The target is an N-acetyltransferase domain-containing protein.

Target sequence: MNAPERVFRRARAADLPAIVAMLADDDLGAGREDASVPLNPRYVAAFEAIEQDSNQFLAVVEQDSQLVGCLQLSFIPGLSRLGLWRGQIESVRIASAFRGAGLGRAMFEWAIEQCRSQGCGLVQLTTDRARPDARRFYESLGFKASHDGMKLSL

Starting minibinder: QNKYAGLNGGEQVEVMKRIRKRTAEALVKYSAILERGAPDPERFQRQKRILEEVLAVQMEAELAAVLQ

Co-folded model of the target and the binder:
Amino acid sequence: MNAPERVFRRARAADLPAIVAMLADDDLGAGREDASVPLNPRYVAAFEAIEQDSNQFLAVVEQDSQLVGCLQLSFIPGLSRLGLWRGQIESVRIASAFRGAGLGRAMFEWAIEQCRSQGCGLVQLTTDRARPDARRFYESLGFKASHDGMKLSL
Amino acid sequence: QNKYAGLNGGEQVEVMKRIRKRTAEALVKYSAILERGAPDPERFQRQKRILEEVLAVQMEAELAAVLQ
């Protein structure tokens, strides 16, 4: 048997419990998510909105028929810069048992290619300041920390 | 790390009844929440379909864990 194969695909409704569990299984995410059973209906409403938006791609990664990662892509139309479209990568998670095996790089490389295939002229992300090692990783993929991200809670 | 480990057959039956009842109650309660929040009936129906699928998956996983 050679190395296990990874399958990237669009999330289905049945994946939601596993996706939410991955979102909650993060030091910064534990207080922001509800991993209880039955699934909180707010996630159901959000998933429906994502399914109906052709500019949204909630993705999962399977390895040996197990969900091992997820991420969300936004394809953002733009008028400025001669109609430049931007891809945005968010909510990247890797199941704890599969961290540290190169899956993170594979996920970002796949995401960048999805954005390219969609016609995006750049790819953007934000990284939490509490995760400084992530910055070196993104720079190795070609990202540049050229701007500040500003957030206002409503 | 099965939270249902060690149950005898009678206990398993009772737990399975509670899981099914909780799931049925969640469907009713959460459908009402989704209907109130949905911008139109077509979106509500899509949300309800998703809810039904998720509840079924979670219920079947719990029932399977009871029987291990």

Every structure here is predicted, and every binding outcome is computed from those structures rather than measured.

## Trial 1: Two valines on helix 2

The predicted effect of V54->Y and V57->L on binding is strongly detrimental. In the starting design, binder V54 nestles among target A13, L16, P17 and L39, while binder V57 rests against target A14. The variant has no reliable docked position. Both replacements add bulk, so a plausible reading is that this snug, nonpolar patch has little spare room, especially for a tyrosine ring. The starting design remains the current lead.

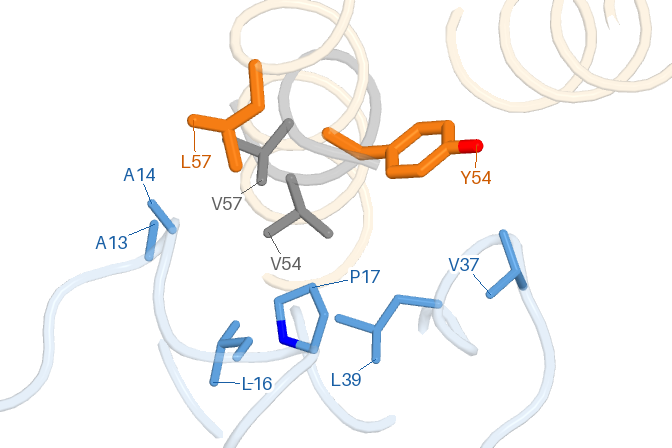
V54->Y and V57->L laid onto the earlier pose near target A13, A14, L16, P17 and L39, with old side chains in gray, new ones in orange and target residues in blue. In every panel, a dashed line is a polar contact in that particular model; the text follows the consensus of the predictions, so the two can differ.

## Trial 2: A pair of lysines

The binder is altered by L51->K and E53->K, and its modelled grip loosens sharply. Binder L51 originally touches target V44, and binder E53 lies against target A13. With the lysines, the model cannot place the binder with confidence. Setting a charge against valine, in place of a hydrophobic leucine, is likely to be costly, though the charge reversal at 53 may also matter. Neither replacement is kept.

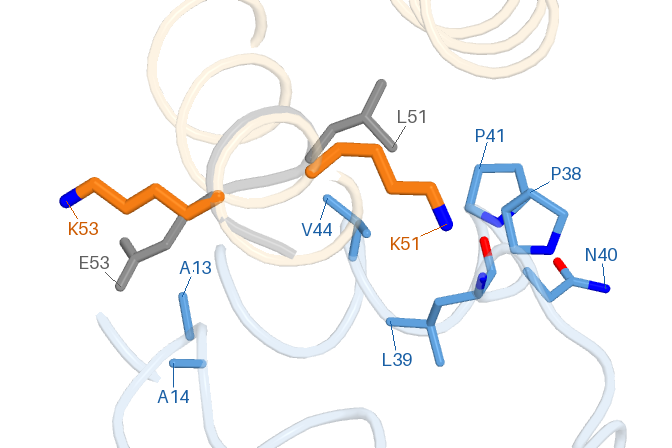
L51->K and E53->K overlaid on the earlier pose, near target A13 and V44.

## Trial 3: Asparagine and tryptophan on helix 2

In this model, R49->N and E53->W appear to leave the binder much worse at binding. Binder R49 has no consistent target partner, whereas E53 meets target A13, and the variant finds no convincing pose. Tryptophan may be too large to lie beside that alanine, or asparagine, a poor helix former, may unsettle helix 2. The current lead is unchanged.

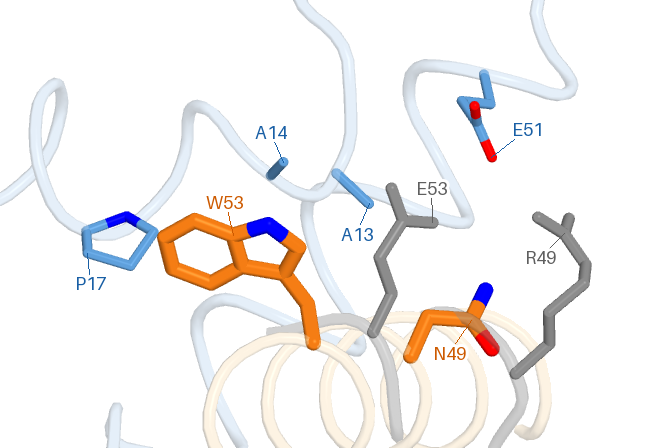
R49->N and E53->W superimposed on the earlier pose, with target A13, A14, P17 and E51.

## Trial 4: Aromatics at 34 and 43

L34->W and R43->Y are together predicted to be strongly affinity-reducing. Binder L34, on helix 1, covers P41, V44 and A45 along a target helix. Binder R43, on helix 2, forms a salt bridge with E48 on that same target helix. How the variant would dock is uncertain. The rigid rings may fit this surface less well than the side chains they replace, and the pair is dropped.

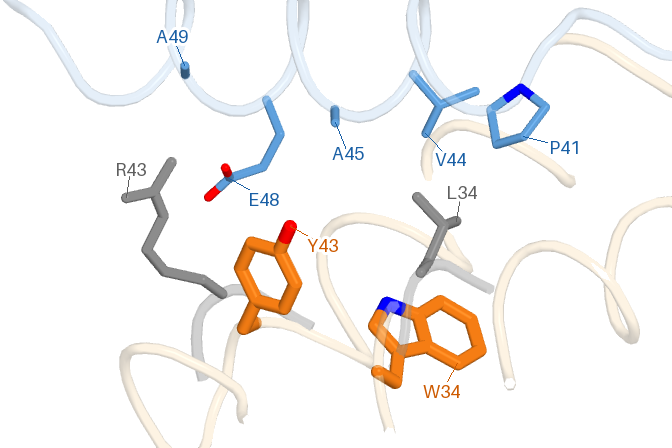
L34->W and R43->Y beside target P41, V44, A45 and E48.

## Trial 5: Smaller side chains at 34 and 43

Following L34->N and R43->V, the binder is expected to bind far less tightly. Binder N34 makes no steady contact where leucine covered target P41, V44 and A45, and V43 only grazes target E48, without the salt bridge. Elsewhere, binder Q47 picks up target V44, but Y30 loses target P38 and V54 loses target A13.

Polar asparagine is a poor substitute on a nonpolar patch, and short valine cannot hydrogen bond through its side chain. Both probably contribute, and the current lead stands.

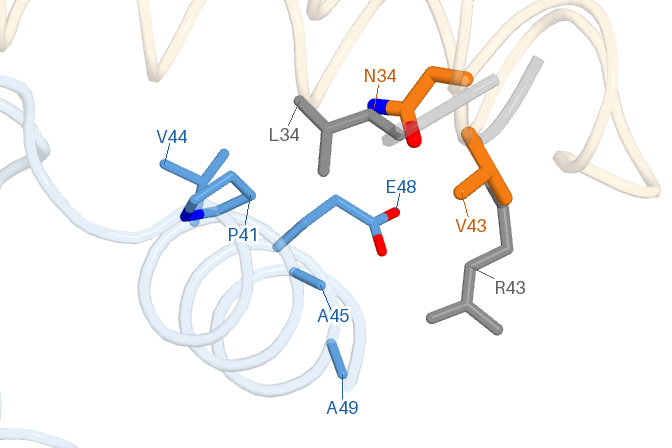
L34->N and R43->V with target P41, V44, A45 and E48.

## Trial 6: Two arginines on helix 2

The computed effect of R43->L and R46->H on binding is severely detrimental. Both binder arginines form salt bridges with target E48, and R46 also touches target Q52. No dependable pose emerges once they are replaced. Leucine is nonpolar, and histidine is shorter than arginine and mostly uncharged, so the target's glutamate may be left without a good partner. The arginines stay.

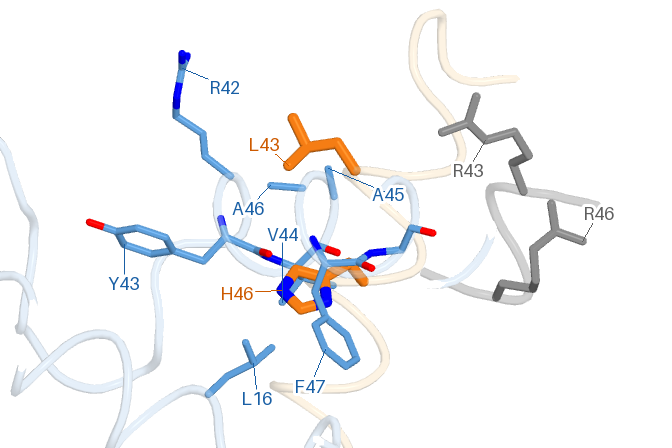
R43->L and R46->H laid onto the earlier pose, near target V44, A45, F47 and E48.

## Trial 7: Histidine and methionine on helix 1

R22->H and L34->M alter the binder next, and its predicted grip becomes much looser. Binder R22 lies against target P38 in the current lead, and L34 against target P41, V44 and A45. The variant cannot be docked reliably. Methionine preserves hydrophobic character, so the old contacts do not readily explain a loss this large. Leucine's branched shape may matter, but the histidine could also be responsible. Both replacements are discarded.

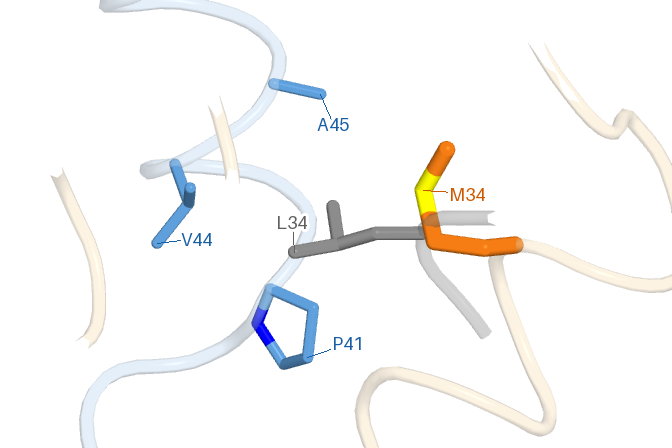
L34->M next to target P41, V44 and A45.

## Trial 8: Arginines at 34 and 58

In this model, L34->R and Q58->R appear to make the design a far poorer binder. Binder Q58 touches target P17 and hydrogen bonds to the backbone of target L39, in a loop, while L34 covers its nonpolar patch. The model settles on no clear arrangement for the variant. Arginine at 34 would bring charge to a hydrophobic surface, and at 58 it may be too long to reproduce the backbone bond. The current lead holds.

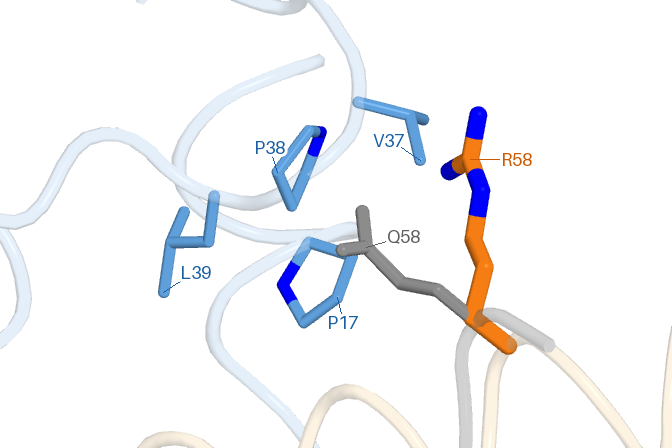
Q58->R with target P17, V37, P38 and L39.

## Trial 9: Positions 17 and 43

The prediction for K17->R with R43->Q is strongly affinity-reducing. Binder K17 has no regular contact with the target, while R43 pairs with target E48. The variant's placement is uncertain. Glutamine gives up the charge needed for that salt bridge, but this pair cannot show which replacement causes the loss. It is not carried forward.

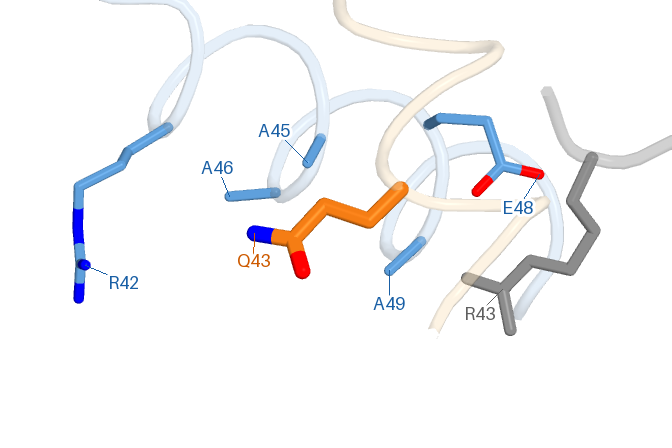
R43->Q overlaid on the earlier pose, near target A45, E48 and A49.

## Trial 10: Positions 1 and 43

Following Q1->S and R43->Q, the binder is predicted to bind more tightly. Binder position 1, at the N-terminus, makes no lasting target contact before or after. Binder Q43 still lies against target E48 and trades the salt bridge for a hydrogen bond, while R46 remains available as a positive partner.

The same R43->Q fares very badly alongside K17->R, and the contacts do not explain the difference. Evidently a neutral hydrogen bond donor can serve here in some sequence contexts, but the gain cannot be credited to it alone. Both replacements are kept, making this the current lead.

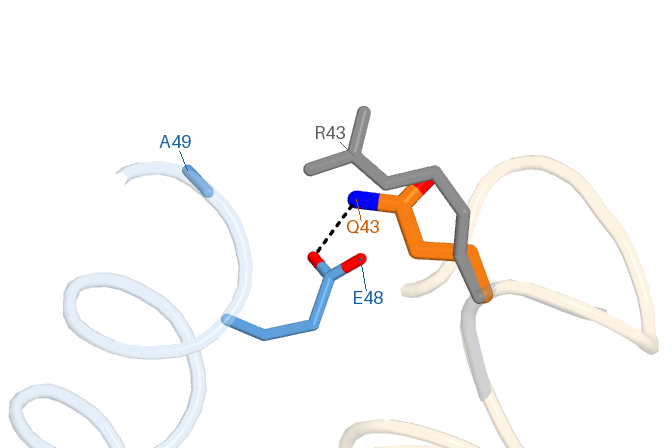
R43->Q beside target E48 and A49.

## Trial 11: Glutamate at 33, threonine at 60

The modelled effect of I33->E and E60->T on binding is favorable. Binder I33 rests on target P41, whereas E33 only brushes it. Binder position 60, on helix 2, has no steady target contact in either form. These contacts offer no explanation for the gain, though they suggest that a hydrophobic side chain at 33 is dispensable. Both replacements join Q1->S and R43->Q in the current lead.

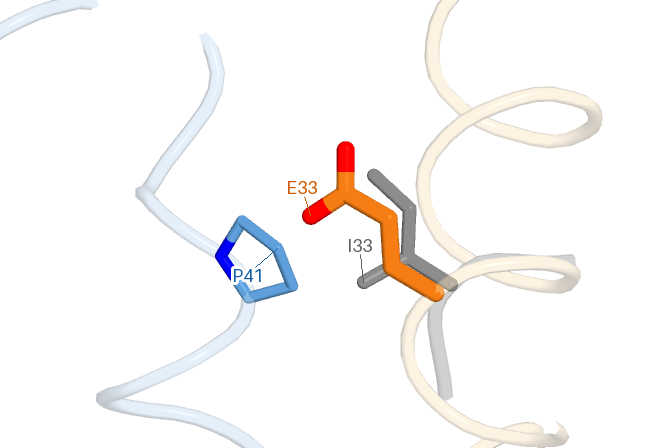
I33->E next to target P41.

## Trial 12: Positions 18 and 62

The binder is altered by R18->A and E62->Q, and its computed grip loosens. Binder position 18 has no regular target partner either way, and position 62 skims target V37 as either residue. The differences appear elsewhere. Binder L34 shifts from target A45 to V44, Q47 gains a hydrogen bond to target E48, and Q58 loses its packing against target P38 and L39. A small shift away from the target loop may outweigh the new bond. The current lead is retained.

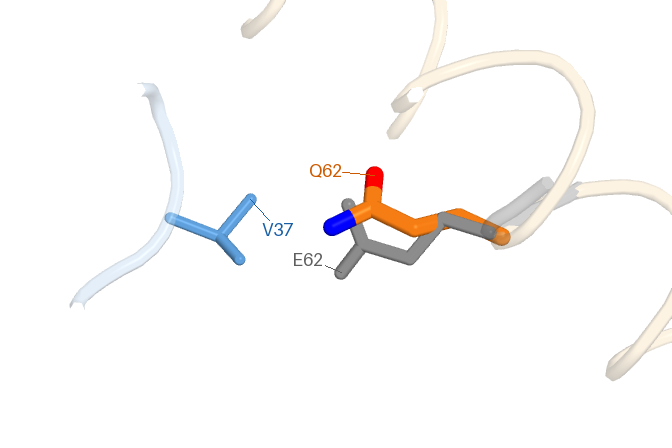
E62->Q beside target V37.

## Trial 13: Positions 22 and 39

In this model, R22->Q and P39->K appear to leave the binder about as good at binding as before. Binder R22 only grazes target P38 in the current lead, and Q22 loses that faint contact. Binder position 39, in the loop between its helices, has no consistent target contact as proline or lysine, while L34 gains target V44. Both edited positions seem peripheral, and neither replacement is adopted.

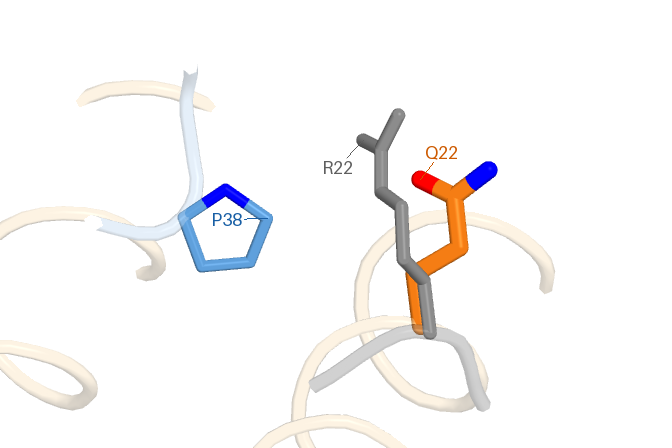
R22->Q near target P38.

## Trial 14: Threonine at 46, valine at 53

R46->T and E53->V are computed to be sharply affinity-reducing. Binder R46 touches target Q52 and supplies the remaining salt bridge to target E48, and binder E53 lies against target A13. The variant yields no trustworthy pose. Threonine lacks arginine's reach and charge, and both new residues are beta-branched, which tends to weaken a helix. Either could contribute, and the current lead stays.

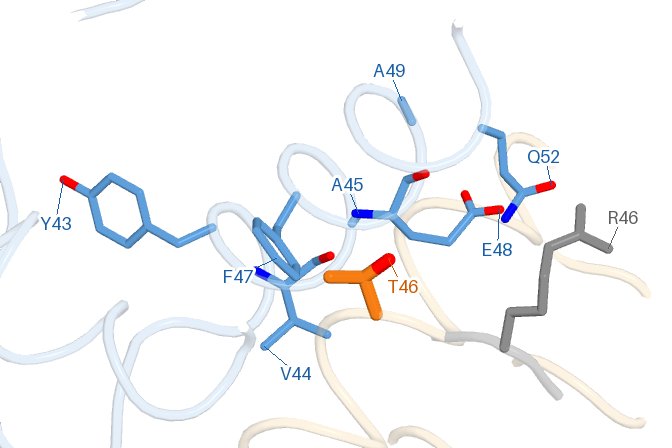
R46->T superimposed on the earlier pose, with target F47, E48 and Q52.

## Trial 15: Glutamate at 22, arginine at 58

Following R22->E and Q58->R, the binder is expected to bind less tightly. Binder E22 loses arginine's light touch on target P38. Binder R58 keeps target V37 and P38 but gives up P17, L39 and the hydrogen bond to the L39 backbone. Binder E33 and L34 gain packing against target P41 and V44, respectively, while A26 loses target P38 and V54 loses target L16.

Since losing the contact at 22 is tolerated in trial 13, position 58 is the likelier cause, although the charge reversal at 22 cannot be excluded. The pair is set aside.

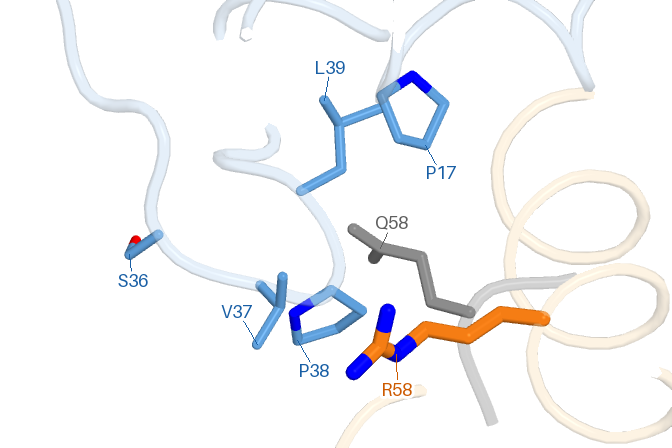
Q58->R among target P17, V37, P38 and L39.

## Trial 16: Two glutamates on helix 1

The predicted effect of E25->D and E35->K on binding is roughly neutral. Neither binder position contacts the target consistently, before or after, which probably explains why a shorter side chain and a reversed charge matter so little. The current lead is unchanged.

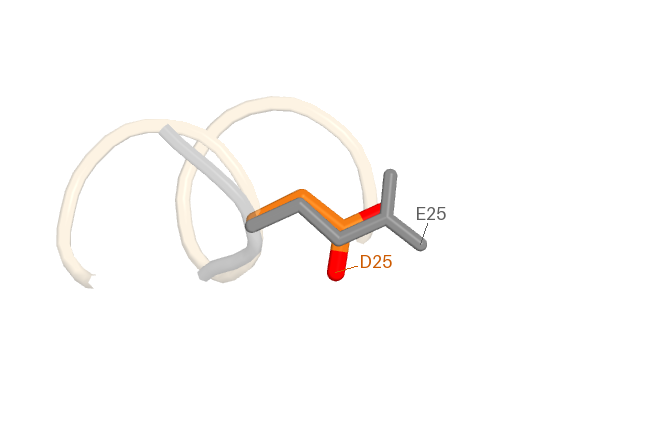
E25->D, with no target residue close enough to be drawn.

## What this target wants

The best design is the one from trial 11, carrying Q1->S, I33->E, R43->Q and E60->T. Its modelled interface is confident, and its predicted binding is far better than the starting design's.

Final minibinder: SNKYAGLNGGEQVEVMKRIRKRTAEALVKYSAELERGAPDPEQFQRQKRILEEVLAVQMTAELAAVLQ

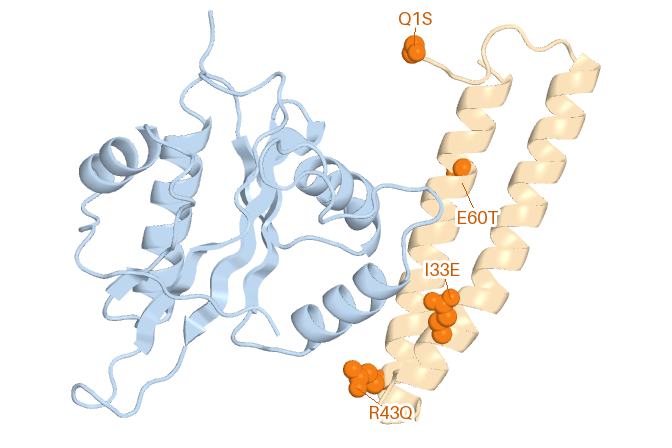
The final complex, with the target in pale blue, the binder in pale orange and the side chains that differ from the start as orange spheres.

The predictions favor a close-fitting nonpolar core, though the paired replacements make any single position's role an inference. On binder helix 2, V54 and V57 suit the patch around target A13, A14, L16 and P17, while I50 and L51 cover target V44 and L55 meets target P38. On helix 1, A26 and Y30 meet target P38, with Y30 and L34 covering P41. Every variant that replaces binder L34 is predicted to bind far worse, as is every one that replaces E53, beside target A13.

Around that core, the models favor polar side chains of the right reach. Target E48 takes a salt bridge from binder R46, packing from Q47 and a hydrogen bond from Q43, whose benefit depends on the accompanying sequence. Binder Q58 ties into the backbone of target L39.

Peripheral binder positions such as 25, 33, 35 and 39 appear more forgiving, although edits away from the main contacts are not always harmless. The predictions argue against adding bulk or charge to the nonpolar core, shortening R46, or exchanging the glutamine at 58 for arginine.